# Nanobody substitutions at the helical face of a viral rhodanese domain

A helical glutamate, its acidic side chain set among methionine, leucine and isoleucine neighbors, distinguishes the site examined here. The target was a rhodanese domain-containing protein from Organic Lake phycodnavirus 2, and the binder was a nanobody of 117 residues. All structures were modelled, and every statement about binding is a prediction from those models rather than a measurement.

Target sequence: MGNIYSSFPMIHFEDIYKENSVLINTLQEHEQGCLIHNTIPANQEIHIMNTYLKTNKKVRIIIYGKNYGDKSIIKKFNQLKKLGFSNVFIYFGGMFEWIMLQEIYGNDNFKTDGTTLDILQFK

Starting nanobody: QVQLQESGGGLVQPGGSLRLSCAASGFTIRYAPLRWYRQAPGEEREFVAFIQSRSDKTNYADSVKGRFTISRDNGKNTLYLQMNSLKPEDTAVYFCVALIELFDFSWGQGTQVTVSS

This is the structural model for those sequences.
């Protein structure tokens, strides 16, 4: 059953870097030590997004979370749309998928800023 | 068909050592990310150690760092966990785990390690 996911503009892992994008996450504070490469750290997000609200509401934004079941990405998506951002996408695979891909295919193909000890914490 | 079989567990006194083995069949460990997890009765599984495929990079839980060493022998298709300076809190069933392909984790049956004074 993928009906809820089919109602959102989704990004697959191959498409993360296809275009210039603002990449943001909904991970918990203790999970901020390992992010998809070039993700805006959560502690800078409010400042950076407020700047875009004033300058470019059409900026391409990609949201990701923990894994496919992370409902916080839906909440973040709705918040950004309500603020007037028009070009917002979701990477549903999240950190769990990204780190699995990194482990299988190598760091150069699926870069992260930082490292994680226990991939199954994102399951 | 993929199979992981742990061995080398047993009863040991505090301060002692054990070496766990995990024999793999149905896949080549050189290309799979490999891990050890452990589980004490009534507790959730706990990450112990990781060794990356194709490299020497390893990671350890803070509770075992400096005491445990994960390694592999690609020629024997076997993963190892050398456990030194064992403590009663290391008592658990130890599992080897392989990421065979995306979302496909294979687990061994586990081997019991008991550290008692």
């Amino acid at each position: 059953m993928g009906n809820i996911y089919s109602s959102f503009p989704m990004i697959h892992f191959e498409d993360i870097y296809k275009e210039n994008s603002v990449l943001i996450n909904t991970l918990q504070e203790h999970e901020q030590g390992c992010l998809i490469h070039n993700t805006i750290p959560a502690n800078q997000e409010i400042h950076i997004m407020n700047t875009y609200l004033k300058t470019n509401k059409k900026v391409r934004i990609i949201i990701y979370g923990k894994n496919y079941g992370d409902k916080s990405i839906i909440k973040k998506f709705n918040q950004l749309k309500k603020l007037g951002f028009s070009n917002v996408f979701i990477y549903f695979g999240g950190m769990f998928e990204w780190i699995m891909l990194q482990e299988i295919y190598g760091n150069d193909n699926f870069k992260t800023d930082g490292t994680t000890l226990d991939i199954l914490q994102f399951k | 068909q993929v199979q992981l079989q742990e061995s080398g567990g047993g009863l040991v006194q505090p301060g002692g050592s054990l070496r766990l083995s995990c024999a793999a069949s149905g896949f080549t460990i050189r290309y799979a990310p490999l891990r050890w997890y452990r589980q004490a009765p009534g507790e959730e599984r706990e990450f112990v150690a990781f060794i990356q495929s194709r490299s020497d990079k390893t990671n350890y839980a803070d509770s075992v760092k400096g005491r445990f060493t994960i390694s592999r022998d690609n020629g024997k298709n076997t993963l190892y966990l050398q456990m030194n300076s064992l403590k009663p809190e290391d008592t658990a069933v130890y599992f080897c785990v392989a990421l065979i392909e995306l979302f496909d984790f294979s687990w061994g049956q586990g081997t019991q390690v008991t550290v008692s004074s």

Residues are numbered sequentially along each chain, not by an antibody scheme. In the starting model, that glutamate, target Glu103, formed a salt bridge with binder Arg35 and lay against binder Pro33 and Phe50. The nanobody's third complementarity-determining region (CDR3) covered a largely nonpolar patch around target Phe96, Met100 and Ile104, while framework aromatics met target Leu117, Asp118 and Leu120. Each variant was built from and compared with the current lead, initially the starting nanobody.

## 1. Leu99 to Trp and Glu101 to Val

Changing binder Leu99 to Trp and Glu101 to Val, both in CDR3, greatly reduced predicted binding. Leu99 had rested against target Met100 and Ile104, whereas Glu101 only grazed Ile104. The variant could not be placed reliably on the target. The bulky indole may have disturbed a close aliphatic fit, although the substitutions were not separated. Neither was kept.

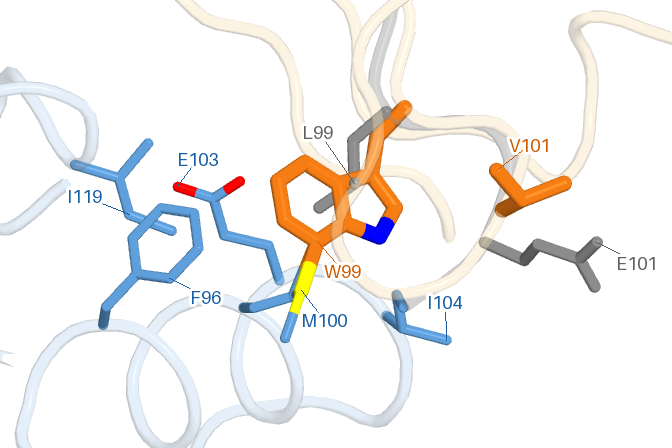
Leu99 to Trp and Glu101 to Val near target Met100, Glu103 and Ile104, with old side chains in gray, new ones in orange and target residues in blue. The close-ups each come from a single predicted structure, whose polar contacts are dashed; the description keeps to bonds found in a majority of the models.

## 2. Phe50 to Leu and Phe103 to Arg

With binder Phe50 changed to Leu in CDR2 and Phe103 to Arg in CDR3, the nanobody was predicted to bind more weakly. Phe103 had nestled among target Tyr68, Phe96, Glu97 and Met100, but arginine merely brushed Phe96 and Met100. Leu50 also met target Glu103 more lightly than phenylalanine had. Binder Arg35 and Ser53 gained hydrogen bonds to the target backbone, apparently too little to offset the lost packing. The variant was dropped.

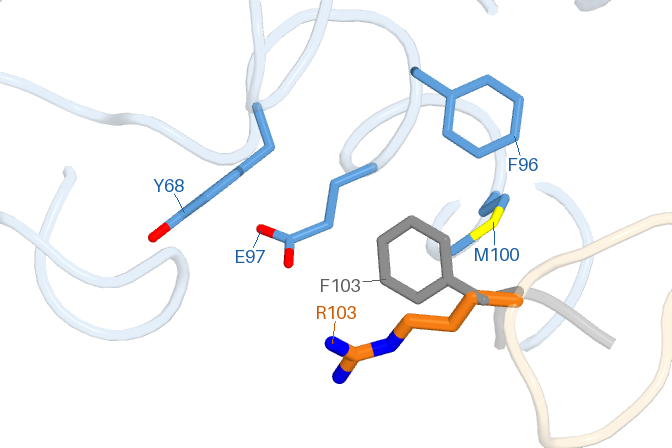
Binder Phe103 to Arg beside target Tyr68, Phe96, Glu97 and Met100.

## 3. Leu99 to Thr

The single substitution of binder Leu99 to Thr gave what was expected to be a much weaker binder. Leucine's contacts with target Met100 and Ile104 gave way to an uncertain pose. Threonine is shorter and carries a hydroxyl, so it probably covered these nonpolar side chains poorly. Leu99 was retained.

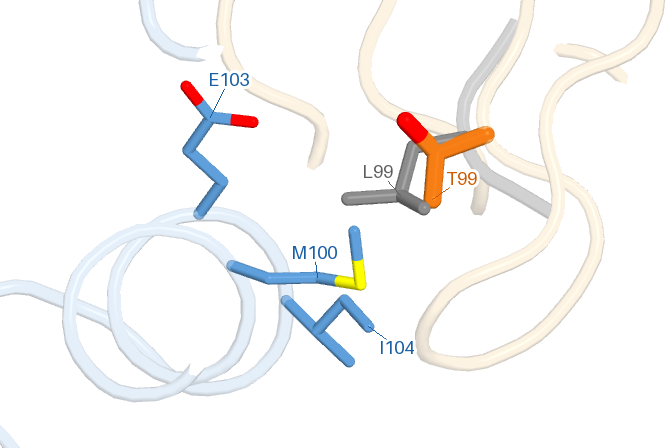
Binder Leu99 to Thr near target Met100, Glu103 and Ile104.

## 4. Arg35 to Lys and Leu99 to Gly

Predicted binding fell sharply when binder Arg35, in CDR1, became Lys and Leu99 became Gly. Arg35 had paired with target Glu103 and leaned on Ile119. Lysine preserves the charge but lacks the flat guanidinium group, and glycine leaves no side chain to cover target Met100 and Ile104. Either loss might explain why no dependable complex emerged. Both substitutions were discarded.

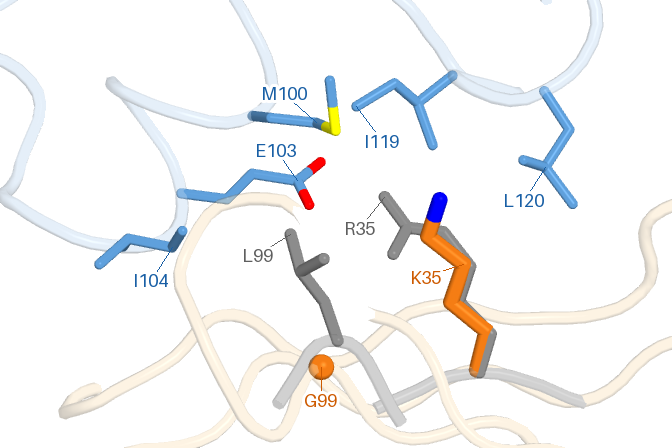
Arg35 to Lys and Leu99 to Gly, laid onto the earlier design's pose, near target Met100, Glu103, Ile104 and Ile119.

## 5. Arg54 to Tyr and Leu99 to Asn

A variant carrying binder Arg54 to Tyr in CDR2 and Leu99 to Asn was predicted to bind far more weakly. Arg54 had hydrogen-bonded to the backbone of target Ile104, but the new contacts could not be established. A polar amide at position 99 plausibly suited target Met100 and Ile104 poorly, leaving the effect of Tyr54 unknown. The current lead stood.

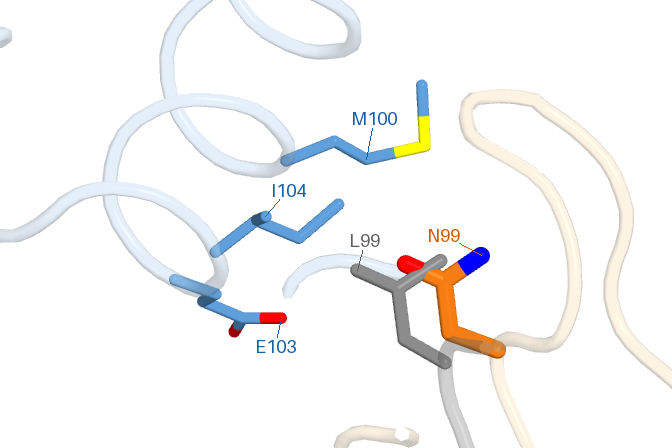
Binder Leu99 to Asn beside target Met100, Glu103 and Ile104.

## 6. Arg35 to Tyr and Glu101 to Leu

Substituting binder Arg35 to Tyr together with Glu101 to Leu markedly reduced predicted binding. The model did not settle on a credible arrangement. Neutral tyrosine cannot reproduce the salt bridge to target Glu103, which seemed a likelier cause than altering the faint contact between binder Glu101 and target Ile104. Neither change was adopted.

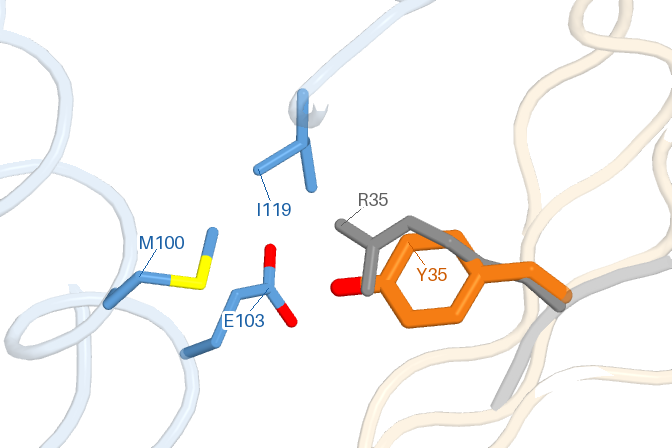
Binder Arg35 to Tyr near target Met100, Glu103 and Ile119.

## 7. Arg35 to Leu and Phe105 to Tyr

Binder Arg35 to Leu, combined with Phe105 to Tyr in CDR3, yielded a much weaker predicted binder. Leucine removed the charge facing target Glu103, while tyrosine added a hydroxyl to a ring that had sat among target Phe96, Met100 and Leu120. Both could be costly, and with the pose unresolved their effects could not be distinguished. The pair was set aside.

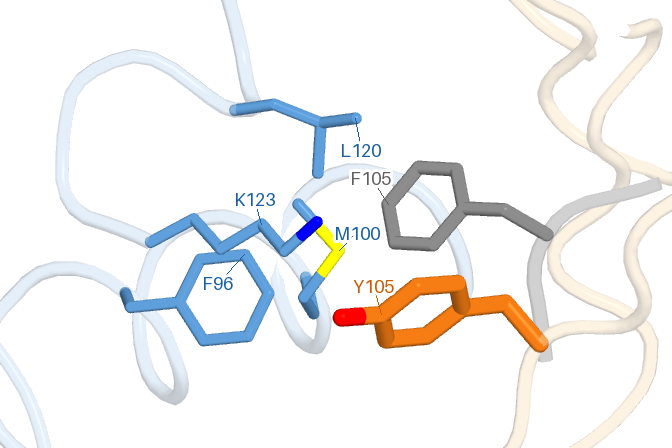
Binder Phe105 to Tyr among target Phe96, Met100, Leu120 and Lys123.

## 8. Pro33 to Ile and Leu102 to Val

After binder Pro33 in CDR1 was changed to Ile and Leu102 in CDR3 to Val, predicted binding was greatly reduced. Pro33 had abutted target Glu103, and Leu102 had reached across target Met100, Leu101 and Ile104. No trustworthy placement was found. Valine's shorter reach or the loss of proline's backbone restraint could have been responsible, and both original residues stayed.

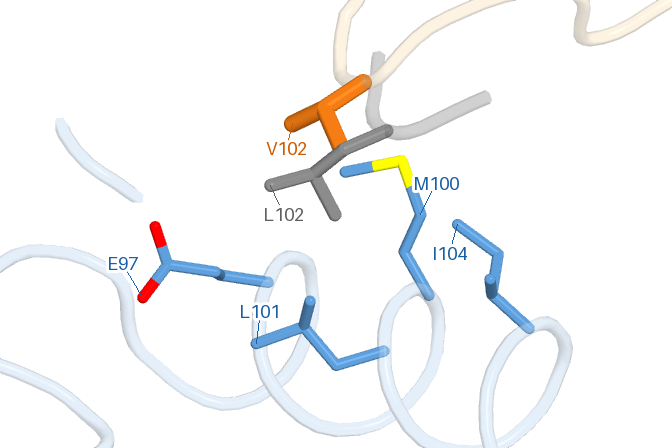
Binder Leu102 to Val beside target Glu97, Met100, Leu101 and Ile104.

## 9. Pro33 to Gly and Leu99 to Tyr

The combination of binder Pro33 to Gly and Leu99 to Tyr was expected to bind much more weakly. Its position on the target was uncertain. Glycine removed the ring that had met target Glu103 and may have loosened CDR1, while tyrosine presented a different shape to target Met100 and Ile104. The current lead was unchanged.

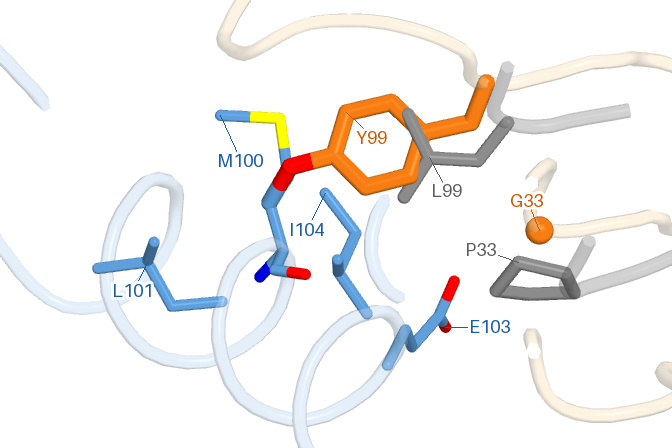
Pro33 to Gly and Leu99 to Tyr near target Met100, Leu101, Glu103 and Ile104.

## 10. Gln52 to Arg and Glu101 to Ala

Changing binder Gln52 to Arg in CDR2 and Glu101 to Ala improved predicted binding. Gln52 had skimmed target Asn107, but arginine made no consistent contact, and Ala101 touched target Ile104 as lightly as glutamate had. Elsewhere, binder Arg35 gained a hydrogen bond to the backbone of target Leu117. The local contacts did not explain the gain, though a more positive binder might suit a site containing Glu97, Glu103 and Asp118. This variant became the current lead.

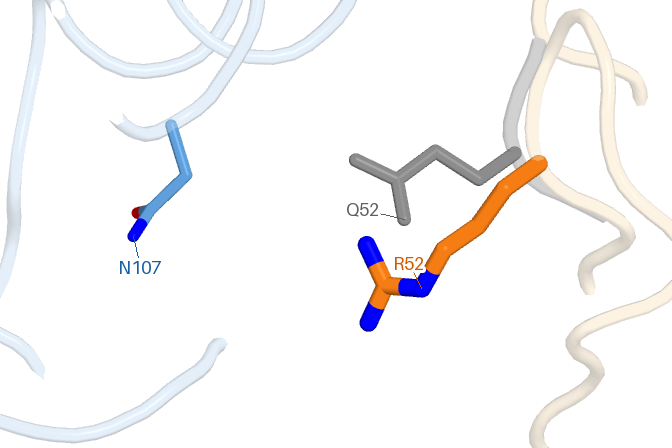
Binder Gln52 to Arg near target Asn107.

## 11. Pro33 to Phe and Phe50 to Tyr

With binder Pro33 changed to Phe and Phe50 to Tyr, the nanobody was predicted to bind far more weakly. Both original residues had bordered target Glu103, and both replacements were larger. Crowding around the glutamate was therefore possible, but the modelled complex was too uncertain to show it. Neither substitution was carried forward.

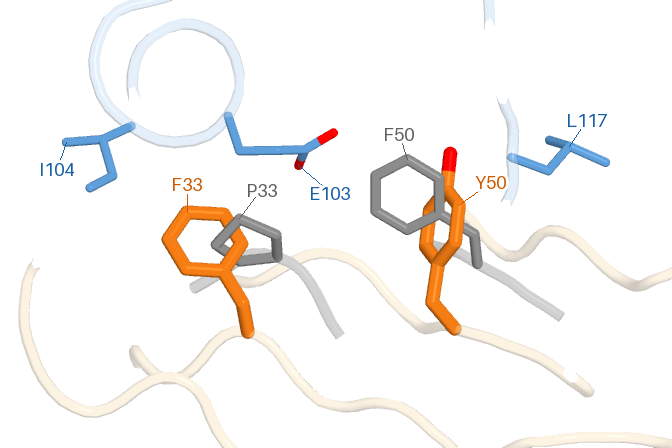
Pro33 to Phe and Phe50 to Tyr near target Glu103, Ile104 and Leu117.

## 12. Leu99 to Val

On its own, binder Leu99 to Val strongly reduced predicted binding. No reliable pose remained, even though valine is also aliphatic. Together with the threonine variant, this suggested that nonpolar character was insufficient and that target Met100 and Ile104 favored leucine's particular length and branching. Leucine was kept.

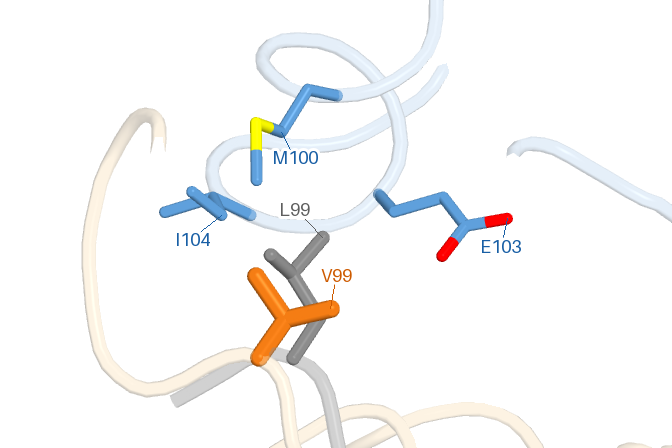
Binder Leu99 to Val beside target Met100, Glu103 and Ile104.

## 13. Phe103 to Tyr

Binder Phe103 to Tyr produced a nanobody predicted to bind more tightly. The ring preserved its contacts with target Tyr68, Phe96, Glu97 and Met100, and the residue now also hydrogen-bonded to Glu97. Because nothing else was substituted, the gain belonged to tyrosine, most likely through its hydroxyl finding a polar partner at no cost to packing. It joined Arg52 and Ala101 in the current lead.

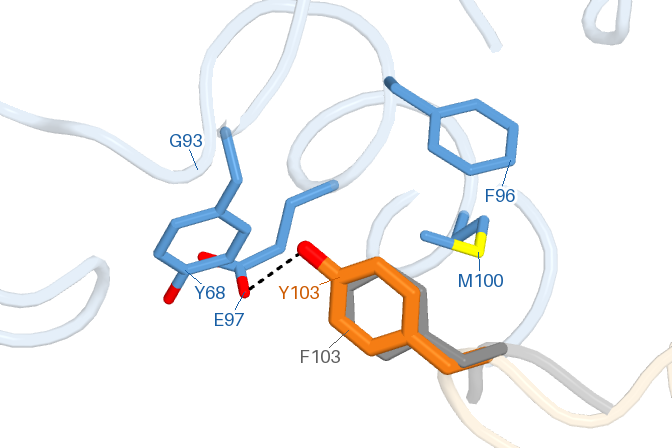
Binder Phe103 to Tyr among target Tyr68, Gly93, Phe96, Glu97 and Met100.

## 14. Phe50 to Glu and Tyr103 to Ile

A much weaker binder was expected from changing binder Phe50 to Glu and Tyr103 to Ile. The variant had no well-supported position on the target. Glu50 introduced a negative charge where phenylalanine had met target Glu103, potentially causing repulsion. Isoleucine lacked both the ring and the hydroxyl that had engaged target Phe96 and Glu97. The current lead was retained.

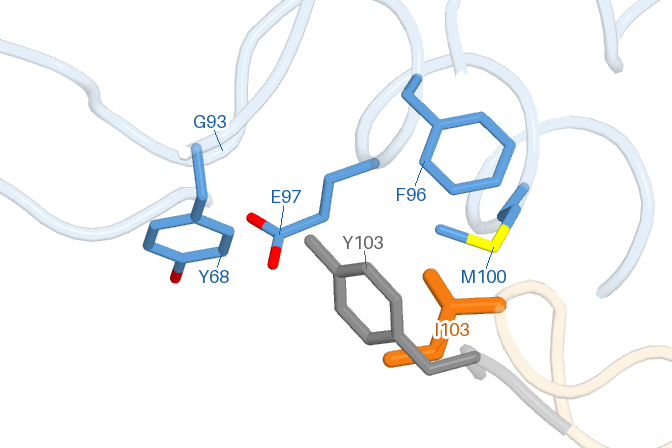
Binder Tyr103 to Ile, laid onto the earlier design's pose, near target Tyr68, Phe96, Glu97 and Met100.

## 15. Arg52 to Asn and Asn59 to Leu

Predicted binding improved when binder Arg52 became Asn and Asn59 became Leu, both in CDR2. Asn52 lightly met target Glu103, where arginine had had no stable partner. Leu59 kept the contact with target Leu117, plausibly with a better nonpolar match. Binder Ser53 gained hydrogen bonds to the backbone of target Glu103 and Ile104, and Pro33 reached Ile104, while Arg35 lost its bond to Leu117.

Neither substitution could be credited alone, but the result indicated that a positive charge at position 52 was dispensable. Both entered the current lead.

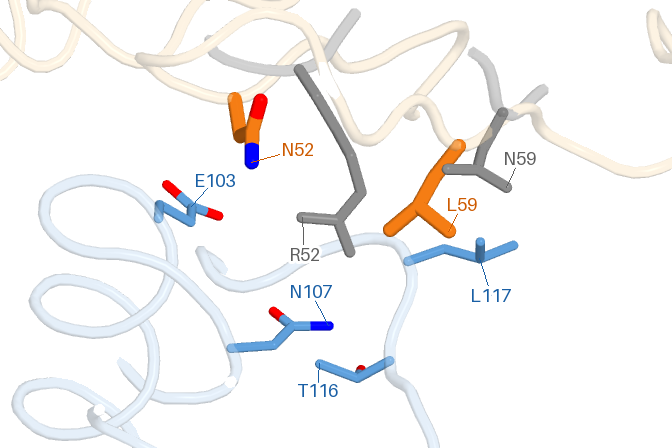
Arg52 to Asn and Asn59 to Leu near target Glu103, Asn107, Thr116 and Leu117.

## 16. Leu99 to Tyr and Tyr103 to Leu

Pairing binder Leu99 to Tyr with Tyr103 to Leu greatly reduced predicted binding. Tyr99 still lay against target Met100 and Ile104, so a larger ring could be accommodated there. Leu103, however, retained only target Phe96 and lost the hydrogen bond to Glu97. Binder Leu102 also lost its packing against target Met100 and Leu101, suggesting a wider disturbance of CDR3 that either substitution might have caused. The variant was not kept.

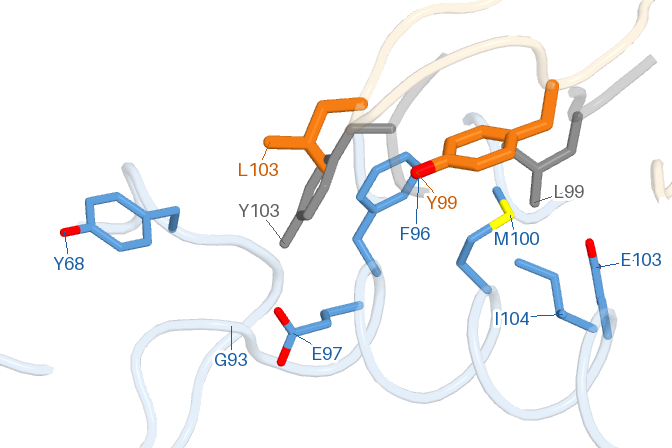
Leu99 to Tyr and Tyr103 to Leu near target Tyr68, Phe96, Glu97, Met100 and Ile104.

## 17. Phe50 to His and Tyr103 to Lys

The variant with binder Phe50 to His and Tyr103 to Lys was predicted to bind much more weakly. Histidine offered a smaller, more polar ring to target Glu103. Lysine could in principle pair with target Glu97 but, like arginine earlier, probably substituted poorly for a ring against target Tyr68, Phe96 and Met100. The pose was too doubtful to test either idea, and both changes were dropped.

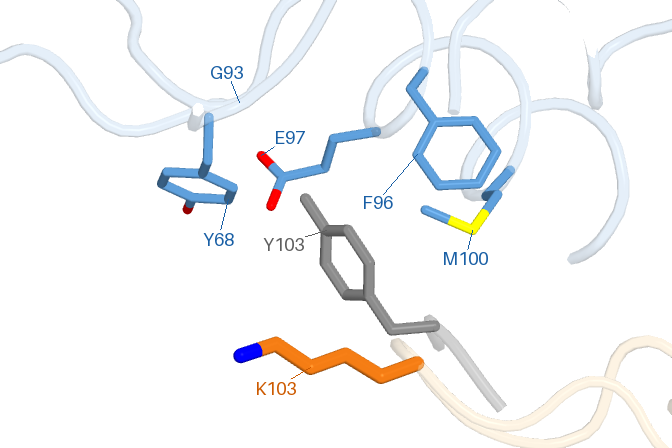
Binder Tyr103 to Lys, laid onto the earlier design's pose, near target Tyr68, Phe96, Glu97 and Met100.

## 18. Phe105 to Met

Changing only binder Phe105 to Met gave a far weaker predicted binder. In the current lead, the phenyl ring contacted target Phe96, Met100, Ile119 and Leu120, whereas the methionine variant could not be positioned with confidence. A flexible chain probably failed to replace the broad, rigid ring, despite being nonpolar. Phe105 remained.

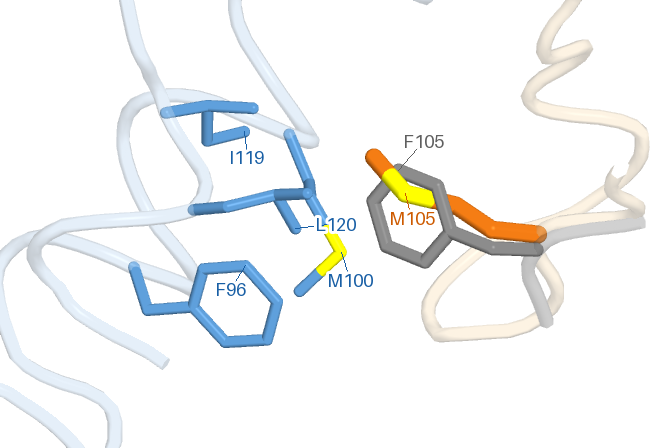
Binder Phe105 to Met among target Phe96, Met100, Ile119 and Leu120.

## The final design and the target's preferences

The best design was variant 15, which was predicted to bind far more tightly than the starting nanobody and had a confidently modelled interface. Its net substitutions were Gln52 to Asn, Asn59 to Leu, Glu101 to Ala and Phe103 to Tyr.

Final nanobody: QVQLQESGGGLVQPGGSLRLSCAASGFTIRYAPLRWYRQAPGEEREFVAFINSRSDKTLYADSVKGRFTISRDNGKNTLYLQMNSLKPEDTAVYFCVALIALYDFSWGQGTQVTVSS

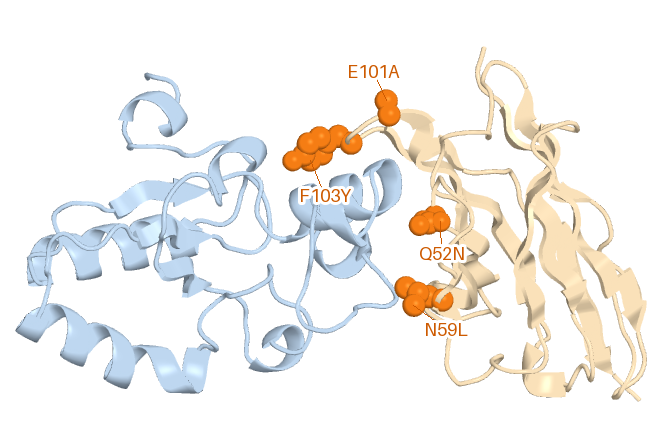
The whole final complex, with the target in pale blue, the binder in pale orange and side chains that differ from the start as orange spheres.

The predictions favored closely fitted hydrophobic side chains in CDR3. Single substitutions gave the clearest support, pointing to binder Leu99 against target Met100 and Ile104, Phe105 against target Phe96, Met100, Ile119 and Leu120, and Tyr103 for aromatic packing with a hydrogen bond to target Glu97. Binder Leu102 extended this coverage to target Leu101.

Around target Glu103, the models favored keeping binder Arg35 for the salt bridge, flanked by Pro33 and Phe50, although these positions were only varied alongside others. Binder Ser53 bonded to the target backbone, and Tyr37, Phe47, Leu59 and Trp107 covered the target stretch from Leu117 to Leu120. Gains also came from paired changes at the more peripheral binder positions 52, 59 and 101.

Overall, the predictions argued against shortening or enlarging binder Leu99, making it polar, giving up the aromatic rings at binder positions 103 and 105, or disturbing the arginine and its neighbors at target Glu103.